How can a binder grip a surface where oily side chains sit among charges and exposed backbone groups? It has to cover the former while giving the latter suitable partners. Here the target is a DUF2769 domain-containing protein from Methanobacterium, and the binder is a nanobody.

Target sequence: MGKVDLNRENINKCLCATCPVQVDSKCSKDKLELLNQKLEKEGDVRDIFKDEELPLVYCAFGVAECGDLSSTELCKCTQCPVWLENNLANNEPIEYFCVEGVPK

Starting nanobody: EVQLVESGGGLVQPGGSLRLSCTASGMISENNVMGWYRQAPGNQRELAATINSQDFPRYADSVKGRFTISRDKNTVYLQMNSLKPEDTAVYYCHLEEYEGRFNYAEYWGQGTQVTVSS

The predicted pose of the binder on its target:
């Protein structure tokens, strides 16, 4: 089921923005810039963003739509505070959520 | 300021074993990753192994099955078995700590030489 909530706390904790899988993706960088602009607005994240606009917290909602990810680079998911706090070690997949999908 | 102190390197024959250790001194965050990188002459520094604060390990393909990483609080260990000449390198202890995407710190040890030679 949904093990990770999509909220401002997890957006701020998530390491996807600096992850080697995503750091060289123009698609991800563009979405991150827009995310940072829109986060200045108050309100619930689900009211501000569609899932496809988010370049992070893929463990909460699924596979990235960006096609230019570097999926052969070392993933930072197991280093992420969101991963640790939600006990994702015992799930499948356990990392590379932006490529493999949500943990189940 | 965090300091990393490595030990355990040396000269060993092929097929031999070594155990590296590294202790982080000072205050470190609960969300951290410790590990070992290595650099042979003329090469870029590369990952050998990491372990997070919940003891979840990651290994480079070149060392899987031969190296075992473990930790006890702020001390990380690398047990290196079945050593090969291509494992010859300077091994650097590495610590990353962060509270999220805005708070990040990275620390390196001074390195310890591992030489595998007849």
């Amino acid at each position: 089921m949904g093990k990770v909530d999509l909220n401002r706390e997890n957006i701020n904790k998530c390491l996807c923005a600096t992850c080697p899988v995503q750091v060289d993706s123009k698609c991800s960088k563009d979405k991150l810039e827009l995310l940072n602009q829109k986060l200045e607005k108050e309100g619930d994240v689900r009211d501000i963003f569609k899932d496809e606009e988010l370049p992070l917290v893929y463990c909460a909602f699924g596979v990235a739509e960006c096609g230019d990810l570097s999926s052969t680079e070392l993933c930072k998911c197991t280093q992420c505070p969101v991963w640790l706090e939600n006990n994702l070690a015992n799930n499948e997949p356990i990392e590379y959520f932006c490529v493999e999908g949500v943990p189940k | 300021e965090v300091q990393l102190v490595e030990s355990g390197g040396g000269l060993v024959q092929p097929g031999g074993s070594l155990r590296l250790s590294c202790t982080a001194s000072g205050m470190i965050s609960e969300n951290n990753v410790m590990g070992w990188y290595r650099q042979a002459p003329g090469n870029q520094r590369e990952l050998a192994a990491t372990i997070n604060s919940q003891d979840f390990p990651r290994y480079a393909d070149s060392v899987k099955g031969r190296f075992t990483i473990s930790r006890d609080k702020n001390t990380v260990y690398l047990q290196m078995n079945s050593l090969k000449p291509e494992d010859t390198a300077v091994y650097y202890c590495h610590l990353e700590e962060y509270e999220g995407r805005f708070n990040y710190a990275e620390y390196w040890g001074q390195g310890t030489q591992v030489t595998v030679s007849s």

Numbering is sequential along each chain and follows no antibody scheme. Every structure and binding outcome here is computed, not measured. Each trial edits the incumbent, the best design so far, and is compared with it.

## Trial 1

What does N31F+Y104Q do to the starting design?

Prediction: It is expected to help, and the variant becomes the incumbent. In CDR1, Phe31 keeps Asn31's contacts with the target's Pro81 and Leu84 and also reaches Glu85. In CDR3, Gln104 hydrogen-bonds to the target's Thr18 and Lys76, where Tyr104 had no lasting contact. A ring plausibly suits the nonpolar patch, but either edit could supply the gain.

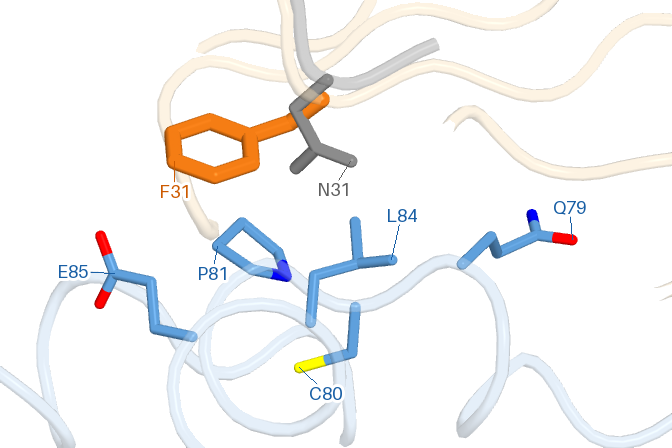
N31F near the target's Pro81, Leu84 and Glu85, with the old side chain gray, the new one orange and target residues blue. The close-ups each come from a single predicted structure, whose polar contacts are dashed; the description keeps to bonds found in a majority of the models.

## Trial 2

How does F31Q+R101Y fare?

Prediction: The calculation strongly disfavors it and finds no reliable binding arrangement. In the incumbent, CDR3's Arg101 hydrogen-bonds to the target's Asn36 and the backbones of Ile11 and Asn12. Tyrosine lacks arginine's multiple donors, and Gln31 gives up the ring, so both edits are suspect.

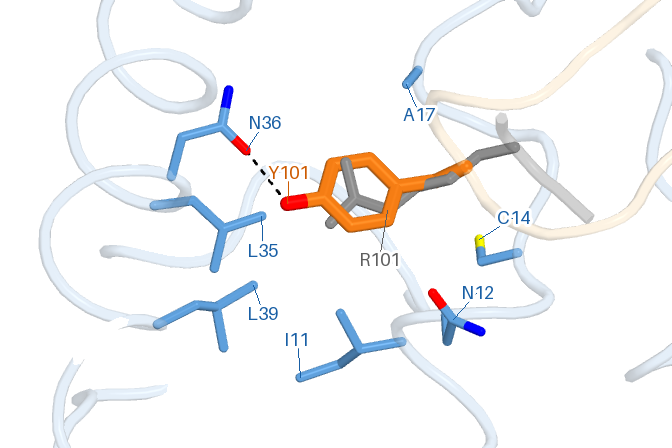
R101Y near the target's Ile11, Asn12 and Asn36.

## Trial 3

What follows from F31H+N52Q+F56V?

Prediction: The effect is strongly negative, and the placement becomes uncertain. CDR2 normally bonds to the target's Thr78 backbone through Asn52 and lays Phe56 against Thr78, Trp83 and Ile94. Glutamine may overreach and valine may cover too little, while His31 makes the CDR1 ring more polar.

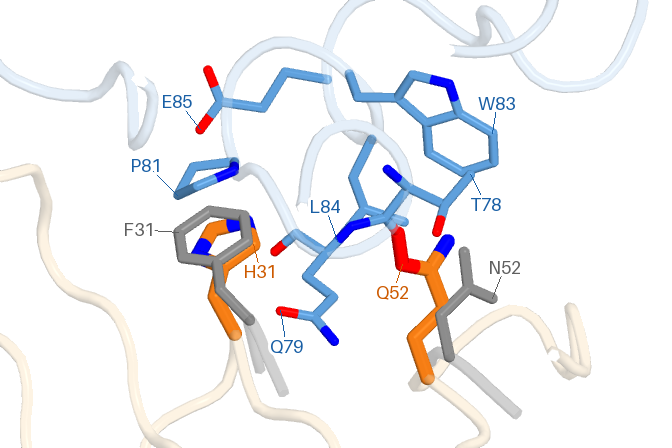
F31H+N52Q near the target's Thr78, Pro81 and Leu84.

## Trial 4

What happens with Y98G?

Prediction: It is predicted to stabilize the complex and is carried forward. CDR3's Tyr98 rests on the target's Leu15, Gln79 and Pro81 and hydrogen-bonds to Gln79, whereas glycine only grazes Pro81. The binder's Arg101 gains contact with Leu56, but Gln104 loses its bond to Thr18. The contacts do not explain the gain; perhaps glycine relieves crowding or lets the loop bend more easily.

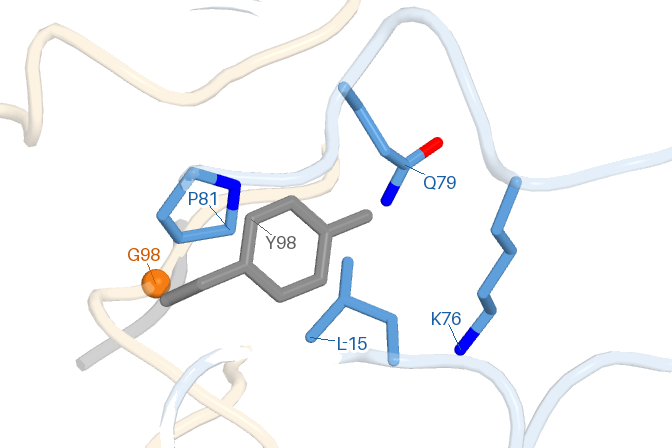
Y98G near the target's Leu15, Gln79 and Pro81.

## Trial 5

Where does V33A+Q54E+G98S lead?

Prediction: To a far poorer predicted binder, which sits differently on the target. Ala33 and Glu54 retain contact with the target's Gln79 and Leu84, respectively, and Ser98 brushes Leu15. The binder's Phe102 settles against Ala17, Leu32 and Leu56, while Arg101 loses Leu56 and its bond to the Ile11 backbone. The new nonpolar contacts apparently do not compensate.

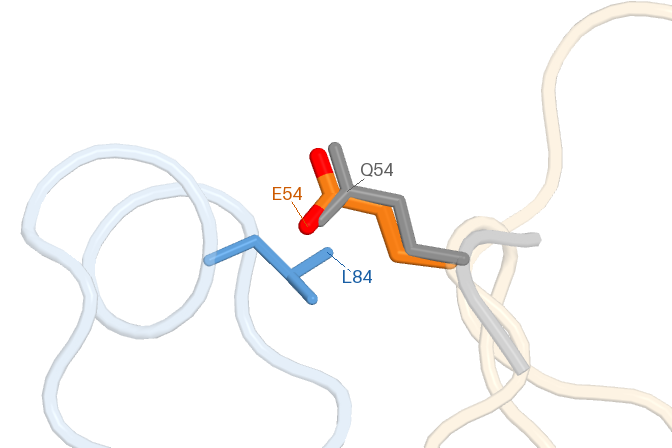
Q54E by the target's Leu84, with the old binder laid onto the new pose.

## Trial 6

What is the effect of F31H+S53G?

Prediction: It is expected to hurt. His31 stays against the target's Pro81 and Leu84 and trades packing on Glu85 for a hydrogen bond. Gly53, in CDR2, loses serine's faint contact with Leu84. A more polar ring or a looser loop could be responsible.

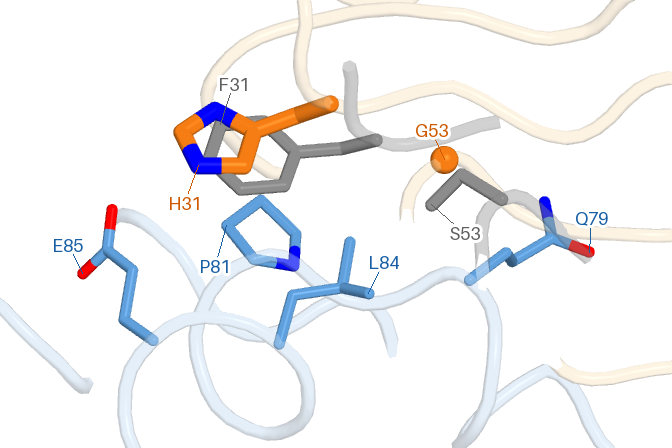
F31H+S53G near the target's Pro81, Leu84 and Glu85.

## Trial 7

How does the complex respond to F56E+F102G?

Prediction: The pair is predicted to destabilize it severely, leaving no dependable arrangement. Phe56 lies against the target's Thr78 and Ile94, and glutamate would bring a charge to that patch, near the acidic Glu95. Phe102 only skims Asn12, although it may support CDR3's shape.

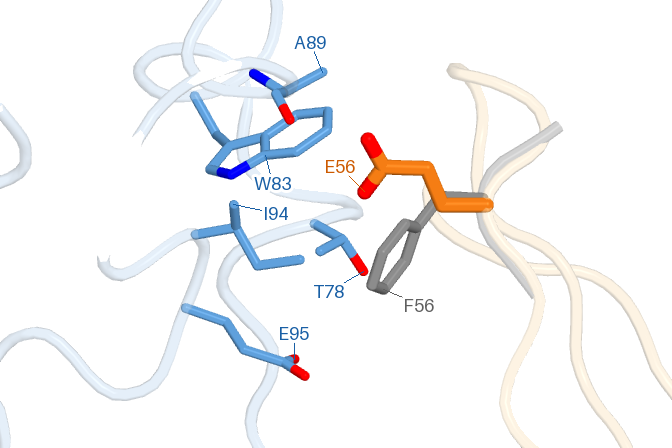
F56E near the target's Thr78, Ile94 and Glu95, with the variant laid onto the earlier pose.

## Trial 8

What comes of F31Y+S53M+F102Y?

Prediction: The calculation disfavors it. Tyr31 preserves phenylalanine's packing and adds a hydrogen bond to the target's Glu85. Met53 presses on Leu84, which serine hardly reaches, and Tyr102 lightly touches Asn12 and Asn36. These added contacts leave the decline unexplained.

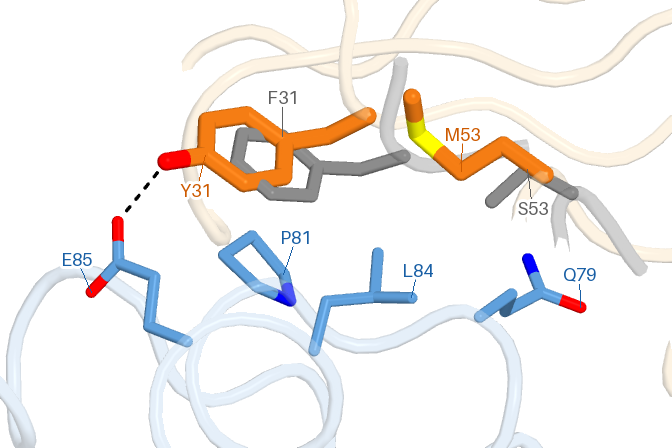
F31Y+S53M near the target's Pro81, Leu84 and Glu85.

## Trial 9

And F31Y+N32H+G100Y?

Prediction: The effect is positive, and all three edits enter the incumbent. Gly100 only brushes the target, but Tyr100 lies against its Glu9, Asn12 and Lys13 and hydrogen-bonds to Glu9. Tyr31 again bonds to Glu85, and position 32 moves its faint contact from Gln79 to Leu84.

The binder's Glu99 gains a salt bridge to Lys13, though it also approaches the like-charged Glu9, and Arg101 lets go of Asn36 and Leu56. Tyrosine plausibly suits these sites by pairing a packing surface with a donor for glutamate, but no edit is isolated.

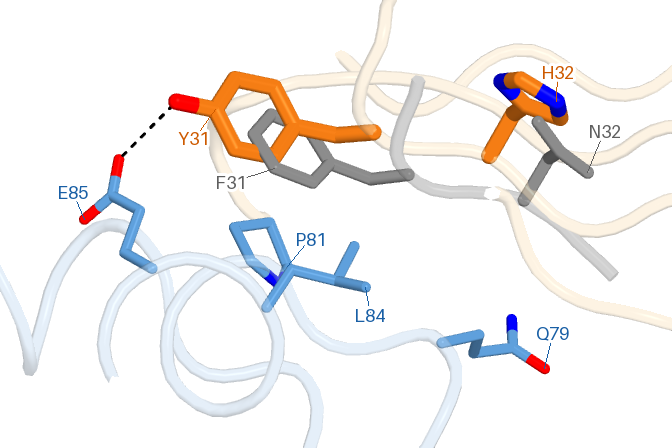
F31Y+N32H near the target's Gln79, Leu84 and Glu85.

## Trial 10

What does S53P do?

Prediction: It is expected to hurt badly. Proline makes fuller contact with the target's Leu84 than serine does. Over in CDR3, Glu99 loses its Lys13 salt bridge and moves away from nearby acids, while Arg101 regains Asn36. Since glycine and methionine also appear in poorer variants, serine may help hold CDR2's shape.

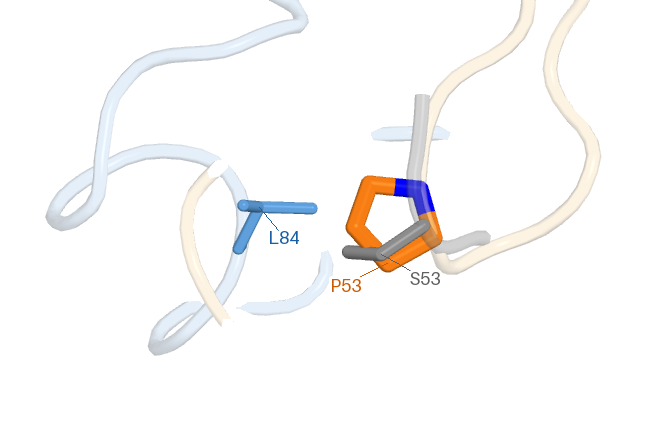
S53P by the target's Leu84.

## Trial 11

How is V33D+G98F judged?

Prediction: It is heavily disfavored by the calculation. Asp33 adds a hydrogen bond to valine's contact with the target's Gln79, but the binder's Glu96 loses its own bond there. Phe98 covers Leu15, Gln79 and Pro81 much as tyrosine does. Burying a charge or restoring bulk at 98 could account for the cost.

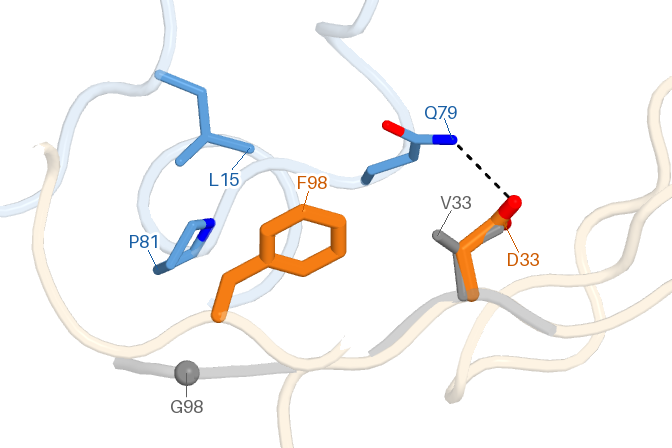
V33D+G98F near the target's Leu15, Gln79 and Pro81.

## Trial 12

What about Y31L?

Prediction: This is a much poorer predicted binder. Leucine still meets the target's Pro81, Leu84 and Glu85 but cannot hydrogen-bond to Glu85. As the only edit, it shows that tyrosine matters here, probably through its flat ring, its hydroxyl or both.

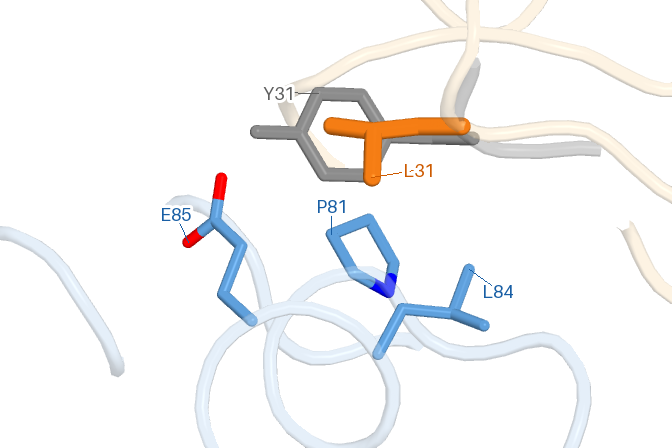
Y31L near the target's Pro81, Leu84 and Glu85.

## Trial 13

What results from E99L+Y100G+Q104Y?

Prediction: The effect is sharply negative. Leu99 removes charge repulsion with the target's Glu9 and Glu85 but forfeits the Lys13 salt bridge. Gly100 gives up tyrosine's packing and its bond to Glu9, and Tyr104 merely grazes Leu15, which glutamine rests on. Together, the edits seem to loosen CDR3's hold.

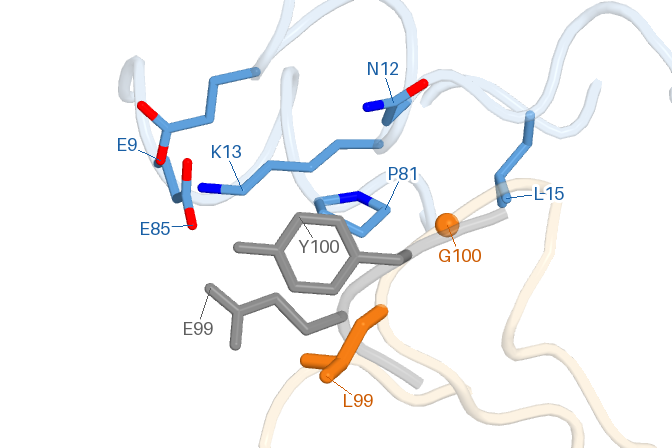
E99L+Y100G near the target's Glu9, Asn12 and Lys13.

## Trial 14

How does N52V+R58I+Y100R turn out?

Prediction: It is predicted to destabilize the complex greatly, and no trustworthy placement emerges. Valine cannot replace Asn52's bond to the target's Thr78 backbone. Isoleucine cannot reproduce Arg58's bond to the Cys75 backbone or its salt bridge with Glu95. Arg100 might pair with Glu9 but would also lie near the positive Lys13.

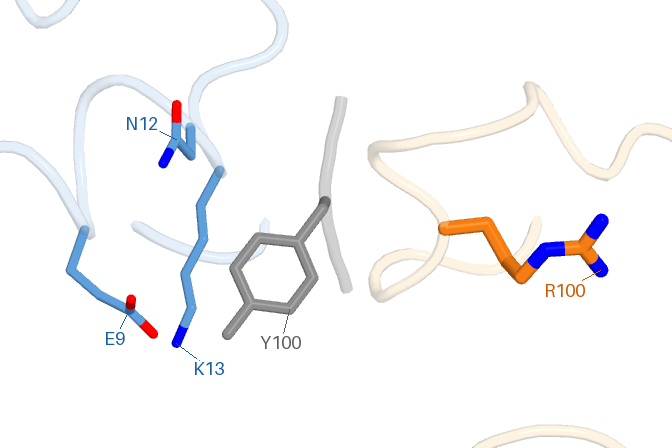
Y100R near the target's Glu9, Asn12 and Lys13, with the variant laid onto the earlier pose.

## Trial 15

What is the result of N52G+G98E?

Prediction: The calculation strongly disfavors it and cannot place the binder with confidence. Gly52 removes the amide that bonds to the target's Thr78 backbone, while Glu98 puts bulk and charge where glycine skirts Pro81. Either could be costly.

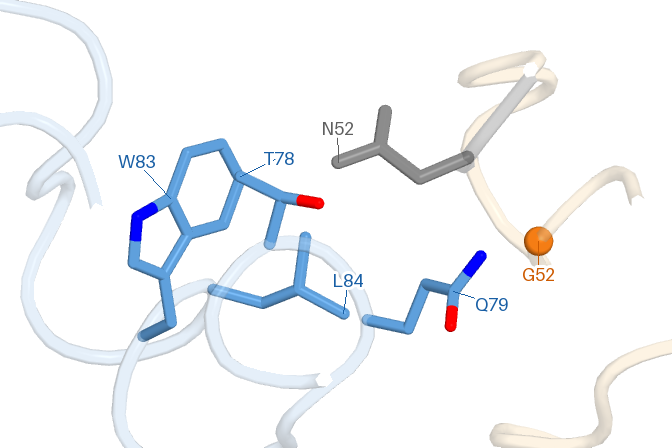
N52G near the target's Thr78 and Gln79.

## Trial 16

What does N52I change?

Prediction: It is expected to hurt severely, with no reliable complex found. Isoleucine resembles asparagine in size, but its side chain cannot bond to the target's Thr78 backbone. This lone edit, together with the glutamine, valine and glycine variants, suggests a need for a polar group at just the right reach.

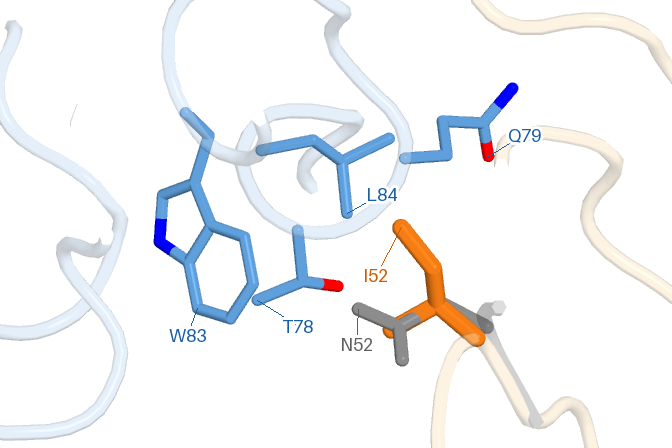
N52I near the target's Thr78 and Gln79, with the variant laid onto the earlier pose.

## Trial 17

How does Y31W+R101E+Q104Y compare?

Prediction: It is a far poorer predicted binder, of uncertain orientation. Glu101 reverses the charge of a residue that bonds to the target's Ile11 backbone and packs against Asn12 and Cys14. Trp31 lacks the hydroxyl that reaches Glu85, and Tyr104 replaces the glutamine on Leu15. Their shares of the loss cannot be separated.

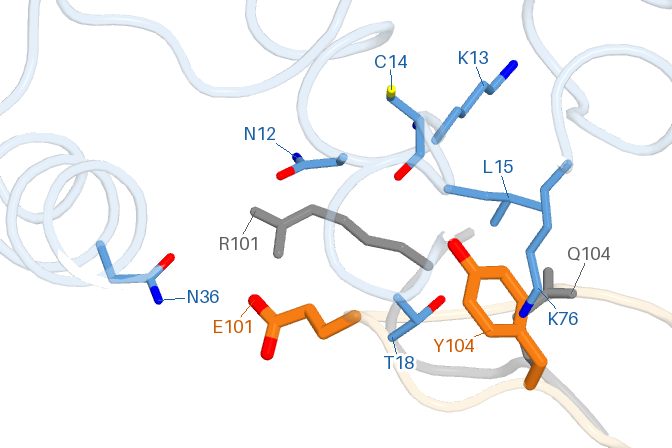
R101E+Q104Y near the target's Asn12, Cys14 and Leu15, with the variant laid onto the earlier pose.

## The resulting design

Which design comes out best?

The one from trial 9, carrying N31Y+N32H+Y98G+G100Y+Y104Q relative to the start. It is a far better predicted binder than the starting nanobody, and its interface is modelled with confidence.

Final nanobody: EVQLVESGGGLVQPGGSLRLSCTASGMISEYHVMGWYRQAPGNQRELAATINSQDFPRYADSVKGRFTISRDKNTVYLQMNSLKPEDTAVYYCHLEEGEYRFNQAEYWGQGTQVTVSS

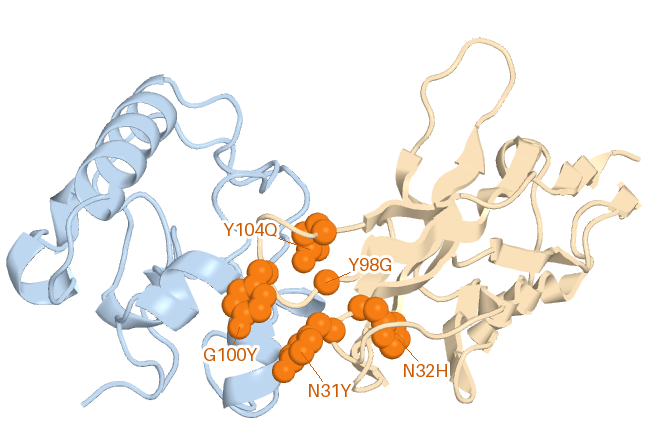
The final complex, with the target pale blue, the binder pale orange and side chains that differ from the start as orange spheres.

## What the target wants

What should a binder offer this site?

The predictions favor tyrosine at 31, covering the target's Pro81 and Leu84 while bonding to Glu85, and asparagine at 52, meeting the Thr78 backbone. They also favor glycine over tyrosine at 98 and serine over proline at 53. Single edits support each of these choices.

Combined edits give weaker support to the rest. The favored CDR2 keeps an aromatic Phe56 against the target's Thr78, Trp83 and Ile94, and a positive Arg58 for Glu95 and the Cys75 backbone. The favored CDR3 offers an acidic Glu99 to Lys13, Tyr100 to Glu9, Arg101's donors to the Ile11 backbone, and Gln104 to Leu15.

The calculations argue against trading backbone hydrogen bonds for nonpolar bulk, placing acids at 33, 56 or 101, and refilling position 98. Extra contacts alone are a poor guide, since several variants gain them and are still predicted to bind less well.